Client: The target is a PepSY domain-containing protein from Thermaceae.

Target sequence: MGLEQALEVAQRYLEQRPEPYKAELKYKRREGWLVWEFRLGGFEVWVDAQNGRVNYLRPRPIPPHARRPHLPFQQALSLARTLVPQVEKLELKPKEGLLIWEVRGGPQEIWLDAQSGRVLRRNP

Starting nanobody, numbered sequentially along its chain: EVKLVESGGGLVQPGGSLRLSCAASGSIFSFDYMGWYRQTPGKQRDLVADIDSDGSTEYGDSVKGRFTISRDNTKNTVYLQMNSLKPEDTAVYYCYGLLGGIHLYWGQGTQVTVSS

Predicted structure:
Amino acid sequence: MGLEQALEVAQRYLEQRPEPYKAELKYKRREGWLVWEFRLGGFEVWVDAQNGRVNYLRPRPIPPHARRPHLPFQQALSLARTLVPQVEKLELKPKEGLLIWEVRGGPQEIWLDAQSGRVLRRNP
Amino acid sequence: EVKLVESGGGLVQPGGSLRLSCAASGSIFSFDYMGWYRQTPGKQRDLVADIDSDGSTEYGDSVKGRFTISRDNTKNTVYLQMNSLKPEDTAVYYCYGLLGGIHLYWGQGTQVTVSS
């Protein structure tokens, strides 16, 4: 199940369409689950990447950095897809005095400036 | 069937007060969390306040010090006391509850309007 499919499941489950400030494909070792982990709308939600069920939901206060002005998740995702073949992580983070969208796809890690969308780092 | 029903919304002048109530029916179990979100047109729902079964509270930054959440577990009811209301508090207020791990419930919403 891809990121956008899983995000739609999370949004439907919340009965809202909040934009996330985190989406990450994760293996949860203790549970044995491969999940899309989202942070959106004041919740953390795990969507099982194989069966599409919501396996975890808890309140999670939106951190101060996610309330600062920034490029919306969908715009950051569109930029990220021009840079990596598959986006496995997109997370809004404070890093080195900046607000960034951190992107991971396979071996690549990219920082996008969360205000402008400019690529700040690319590794490798 | 679990249902959440809000009451207490309405029109109030700036500086005024309102008290919202949300009653849950259809569950013999206490909710893990109960609380309030609010939504203005074109925006996402935003946390106002919530309270867990132990009485621990969380407040949105814009309402801290003005709003107070409380809970009556014997009635499965959560209350929001809203003081020093501002025009920016105008929104639809939704009650929510989280029951038994992952079961999320929303009320139908009640309108609060702060205007002179």

Consultant: All structures and binding outcomes here are computed predictions, not laboratory measurements.

Client: In the binder's CDR1, Y33 rests against target P59. How does the Y33->M variant compare with the starting design?

Consultant: Its predicted binding falls far short, and no reliable pose emerges. A flexible methionine may be a poor substitute for a flat ring against proline.

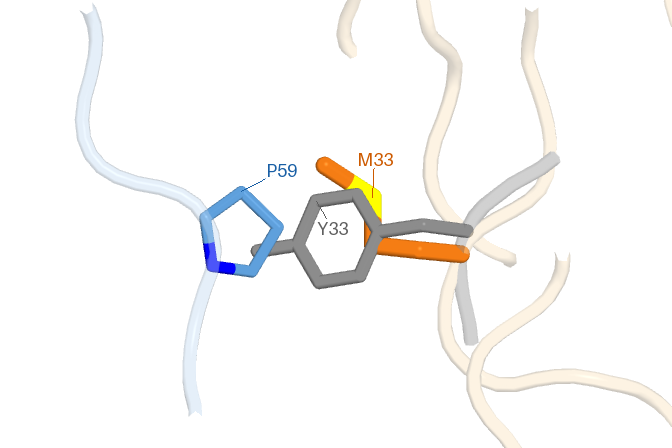
Binder swap Y33->M near target P59, with the old side chain gray, the new one orange and target residues blue. Throughout, dashed lines are the polar contacts of just the one model drawn; the description keeps to bonds found in a majority of the models.

Client: In CDR3, binder I102 touches target Y56 and makes a backbone hydrogen bond to target Y13. True or false: I102->F would outperform the incumbent, our best design so far.

Consultant: False, it is predicted to do far worse. The complex is too uncertain to read contacts from, though the rigid ring may be hard to accommodate.

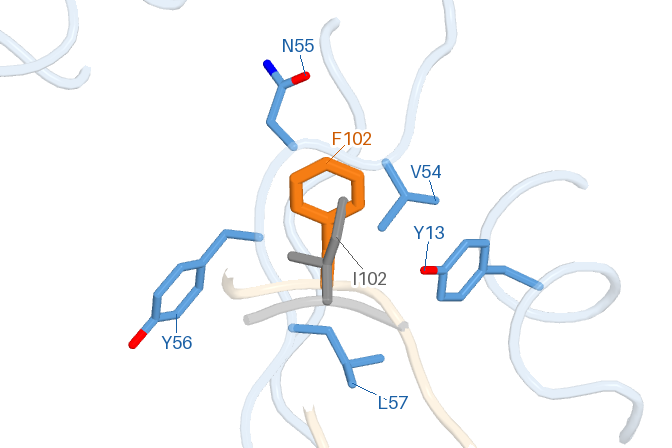
Binder swap I102->F, with target Y13, N55 and Y56.

Client: Is I102->D, at that same spot beside target Y13 and Y56, worth pursuing?

Consultant: No, it is expected to bind far worse, with no dependable pose. Placing a short, negatively charged side chain there probably costs favorable contact with water.

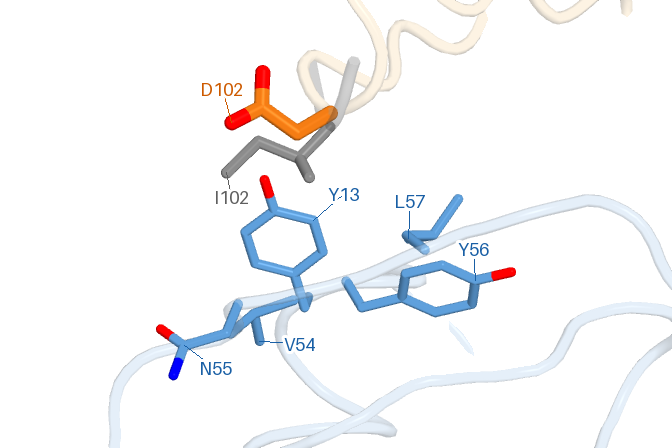
Binder swap I102->D laid onto the incumbent's pose, near target Y13 and Y56.

Client: Back at the binder tyrosine that meets target P59, how does Y33->L compare?

Consultant: It falls far below the incumbent in predicted affinity and cannot be placed with confidence. Since methionine also fails, hydrophobicity alone seems insufficient to replace this tyrosine.

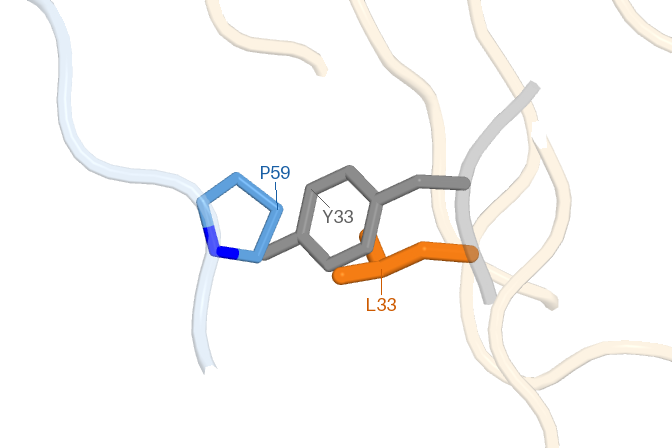
Binder swap Y33->L beside target P59.

Client: Binder G101 in CDR3 makes a backbone hydrogen bond to target R58. True or false: G101->E would beat the incumbent.

Consultant: False, modelled binding is far worse. A salt bridge to that arginine might seem plausible, but there is no trustworthy pose to support one or to explain the loss.

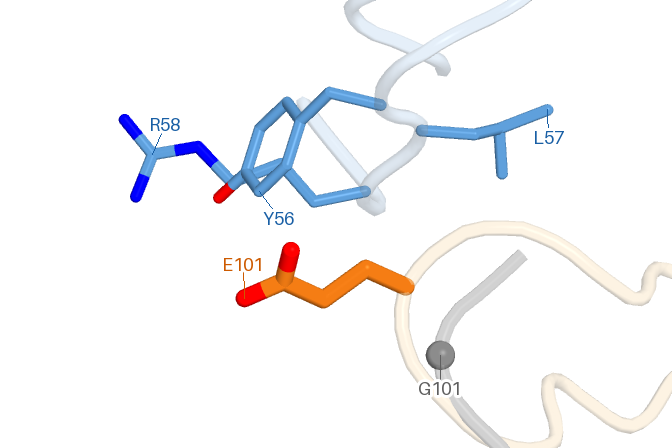
Binder swap G101->E, with target Y56, L57 and R58.

Client: Binder L98, also in CDR3, lies against target L57. Is L98->V worth pursuing?

Consultant: No, it is predicted to bind far worse, and its placement is uncertain. Valine is shorter and branches closer to the backbone, so it may not reach the target leucine.

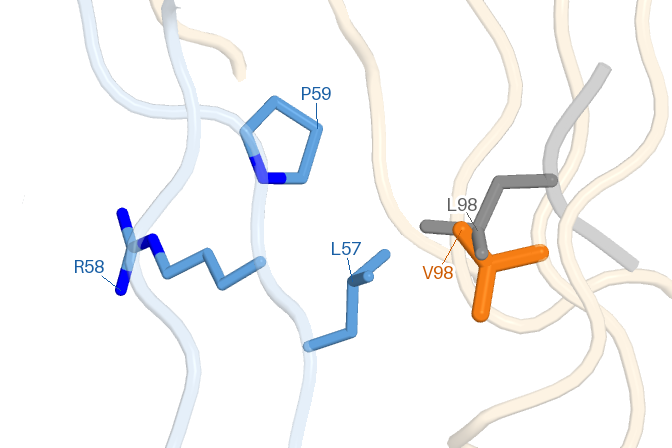
Binder swap L98->V, with target L57, R58 and P59.

Client: In CDR2, binder E58 leans on target P61. How does E58->N compare with the incumbent?

Consultant: It outperforms it in predicted binding and becomes the new incumbent. Binder N58 only grazes that proline, so its contacts do not explain the gain. Shedding a charge or some length at this edge may help.

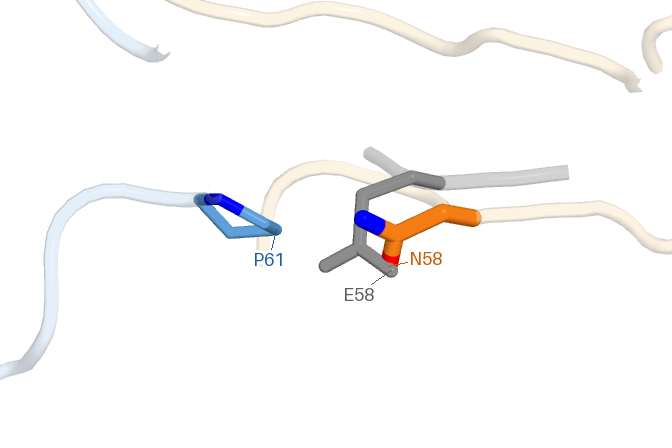
Binder swap E58->N beside target P61.

Client: With that swap carried forward, binder L98 touches target L57 and P59. True or false: L98->I would do better.

Consultant: False, it is predicted to underperform. Isoleucine keeps the contact with target L57 but loses P59, while binder L47 picks up target P61. As with valine, branching near the backbone seems to suit this spot less well.

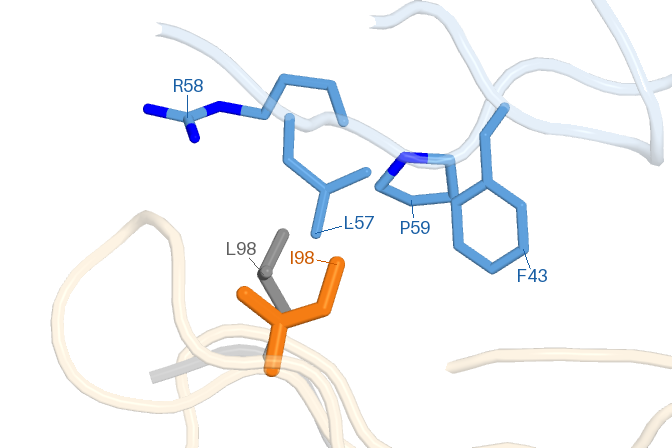
Binder swap L98->I, with target F43, L57 and P59.

Client: Binder I102 now lies against target N55 and Y56, still bonded to target Y13. Is I102->R worth pursuing?

Consultant: Not for binding, which is predicted to be about the same, so the incumbent stays. Arginine keeps the backbone bond and the target N55 contact, though not Y56. Its long carbon stem may stand in for isoleucine.

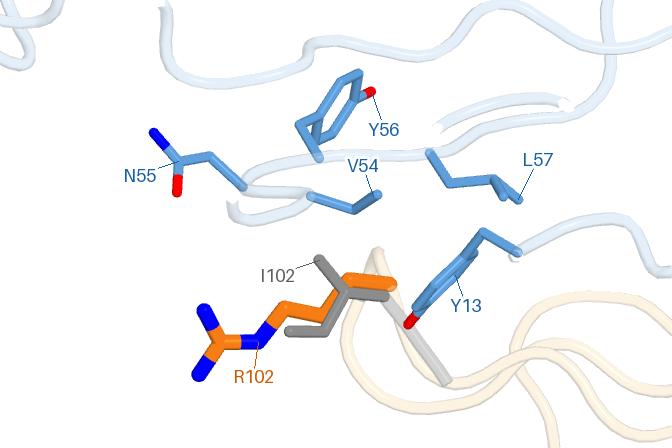
Binder swap I102->R, with target Y13, N55 and Y56.

Client: How does L98->E compare, replacing the binder leucine against target L57 and P59?

Consultant: Its computed binding falls far short, with no credible pose. Those nonpolar neighbors probably offer a carboxylate nothing in return for the water it would lose.

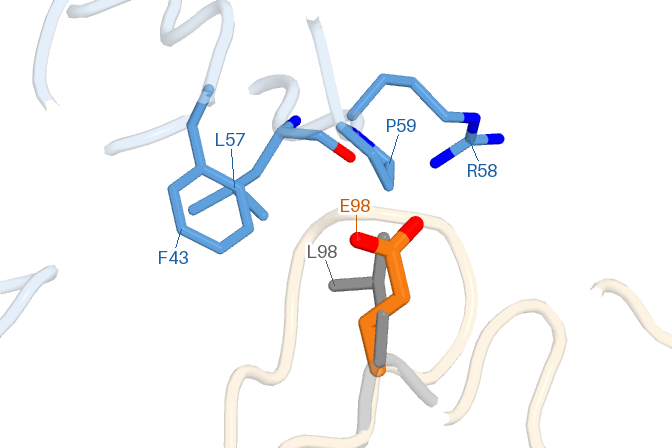
Binder swap L98->E laid onto the incumbent's pose, near target L57 and P59.

Client: Binder Y96, at the start of CDR3, contacts target F43. True or false: Y96->I would outperform the incumbent.

Consultant: False, it is expected to bind far worse, and the complex is unresolved. Isoleucine likely cannot reproduce the broad contact between aromatic rings.

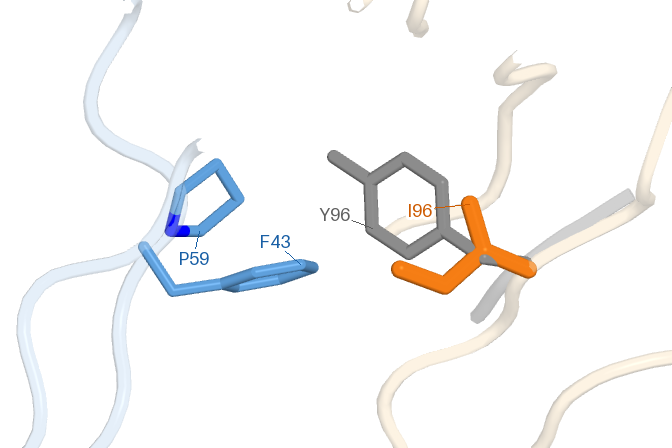
Binder swap Y96->I, with target F43 and P59.

Client: In the incumbent, binder G101 only brushes target Y56 and L57. Is G101->Y worth pursuing?

Consultant: Yes, it is predicted to bind better, and it joins E58->N in the incumbent. Binder Y101 settles against target Y56 and R58, and its backbone hydrogen-bonds to that of target L57. The ring probably covers surface that glycine leaves bare, and it may steady the loop along this target strand.

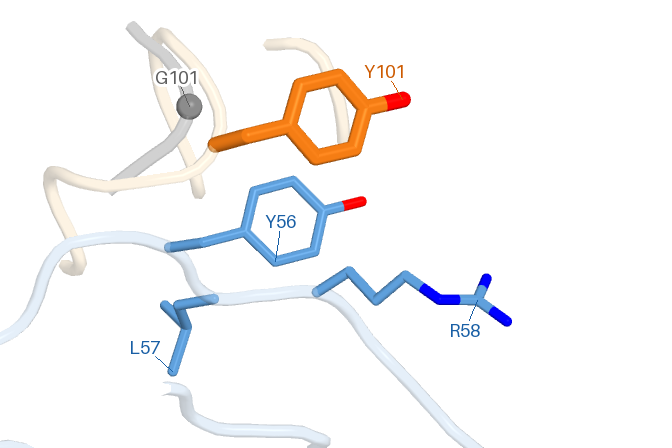
Binder swap G101->Y, with target Y56, L57 and R58.

Client: Binder I102 now has its backbone bond to target Y13 and a contact with target N55. How does I102->V compare?

Consultant: It closely matches the incumbent in predicted affinity and is not carried forward. The backbone bond survives while the packing against target N55 goes, suggesting that this packing contributes little.

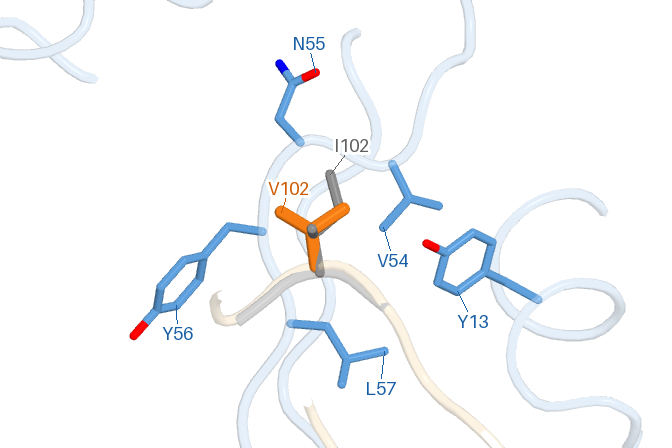
Binder swap I102->V, with target Y13 and N55.

Client: Binder Y101 touches target Y56 and R58 and bonds to the backbone of target L57. True or false: Y101->W would improve on it.

Consultant: False, modelled binding is weaker. Tryptophan keeps all those interactions, so the contacts do not explain the drop. Its larger ring system may simply fit less comfortably.

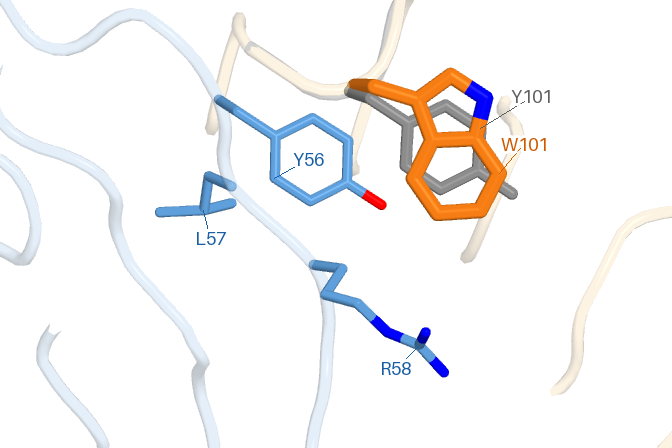
Binder swap Y101->W, with target Y56, L57 and R58.

Client: Binder L104 in CDR3 nestles among target L14, F43 and L57. Is L104->Y worth pursuing?

Consultant: No, predicted binding is far worse, with no convincing pose. This hydrophobic cluster probably fits leucine closely and has little room for a longer ring with a polar tip.

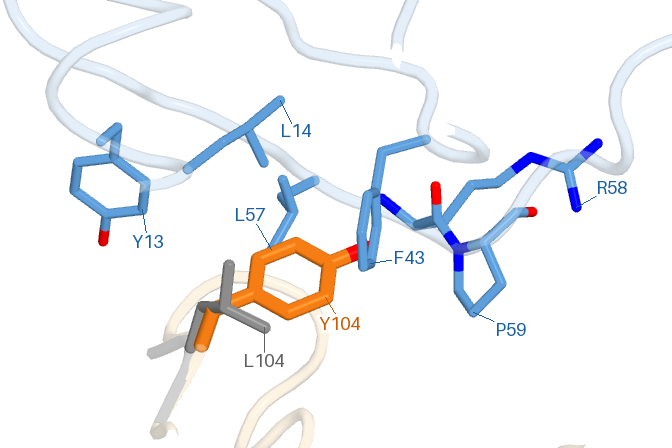
Binder swap L104->Y laid onto the incumbent's pose, near target L14, F43 and L57.

Client: Returning to binder I102, beside target Y13 and N55, how does I102->Y compare?

Consultant: It falls far short in the prediction. The backbone bond remains, but the target N55 contact goes, and binder L98 loses target P59. Valine gives up that same asparagine contact harmlessly, so the likelier cause is a bulky ring disturbing the loop, which would also fit the phenylalanine result.

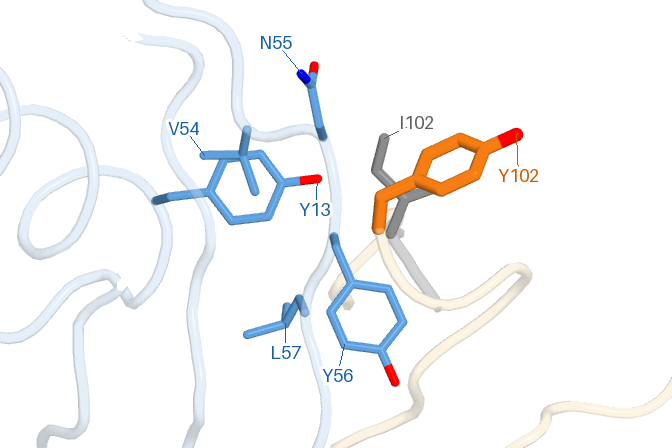
Binder swap I102->Y, with target Y13, N55 and Y56.

Client: True or false: with binder Y101 now in place, I102->R at that spot by target Y13 and N55 would beat the incumbent.

Consultant: False, the two roughly tie in predicted binding, and isoleucine stays. Arginine preserves both interactions. Unlike a rigid ring, it can perhaps bend its bulk toward solvent.

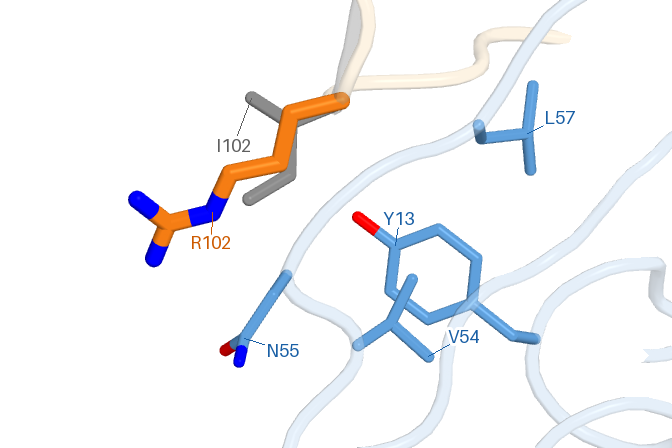
Binder swap I102->R, with target Y13, V54, N55 and L57.

Client: Binder H103 in CDR3 makes only glancing contact with target Y13. Is H103->I worth pursuing?

Consultant: No, it is expected to bind far worse. Isoleucine still just grazes target Y13, but binder L98 loses target P59. The histidine may matter indirectly, by supporting the loop's shape.

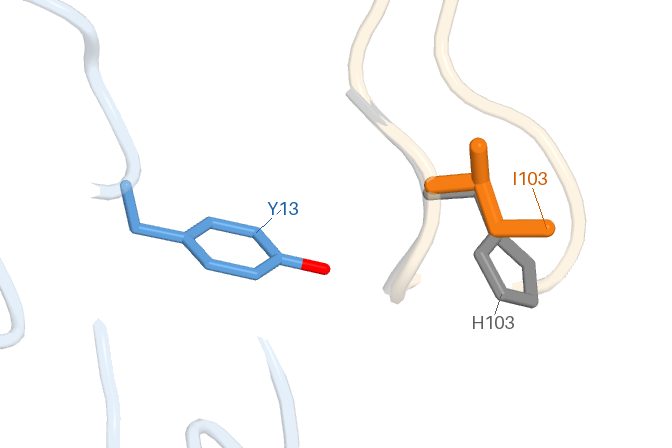
Binder swap H103->I beside target Y13.

Client: How does Y101->R compare, replacing the binder ring that lies against target Y56 and R58?

Consultant: Its computed binding falls far below the incumbent's. Arginine touches and hydrogen-bonds to target Y56 and keeps the backbone bond with target L57, but leaves target R58, possibly through charge repulsion. Elsewhere, binder Y37 loses its bond to the backbone of target G41, and binder L98 loses target P59. Binder L47 and D50 gain contacts with target P61 and P59, respectively, which suggests that the interface shifts.

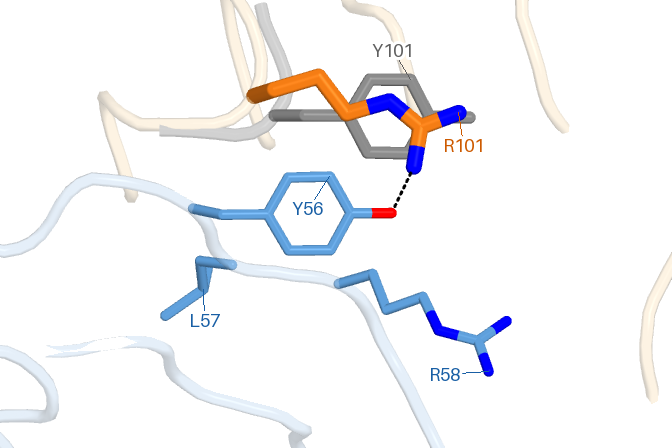
Binder swap Y101->R, with target Y56, L57 and R58.

Client: Which design comes out best overall?

Consultant: The one carrying E58->N/G101->Y. It is predicted to bind far better than the start, with a confidently modelled interface.

Final sequence: EVKLVESGGGLVQPGGSLRLSCAASGSIFSFDYMGWYRQTPGKQRDLVADIDSDGSTNYGDSVKGRFTISRDNTKNTVYLQMNSLKPEDTAVYYCYGLLGYIHLYWGQGTQVTVSS

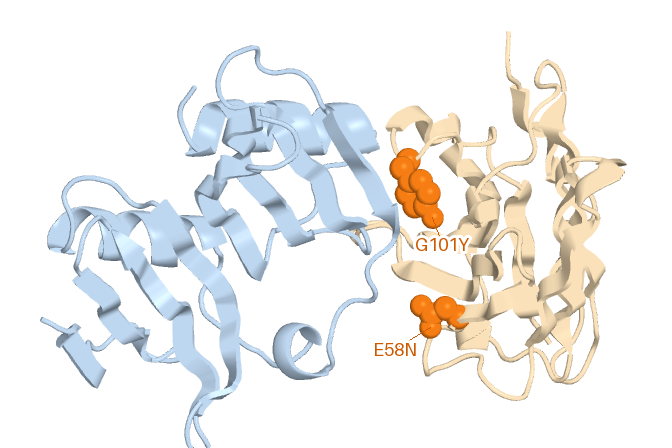
The final complex, with the target pale blue, the binder pale orange and the E58->N/G101->Y side chains as orange spheres.

Client: What does this target want from a binder?

Consultant: The predictions favor closely fitted hydrophobic side chains over target L14, F43, L57 and P59. On the binder, that means leucines at 98 and 104 and tyrosines at 33 and 96. They also favor tyrosine at binder 101, against target Y56 and R58, asparagine over glutamate at binder 58, and histidine over isoleucine at binder 103. Binder 102 bonds through its backbone to target Y13 and accepts isoleucine, valine or arginine.

The binder's framework also contributes in the model. Its Y37 and W106 touch target F43 and hydrogen-bond to the target backbone, its Q44 and R45 meet target P18 and Q16, and its D46 forms a salt bridge with target R67. No variant tests these positions.

In the binder, the predictions argue against aromatic rings at 102, tyrosine at 104, acidic residues at 98, 101 or 102, and arginine or tryptophan in place of Y101. They also disfavor trading the rings at 33 and 96 for aliphatic chains, or L98 for valine or isoleucine. Shape appears to matter here as well as hydrophobicity.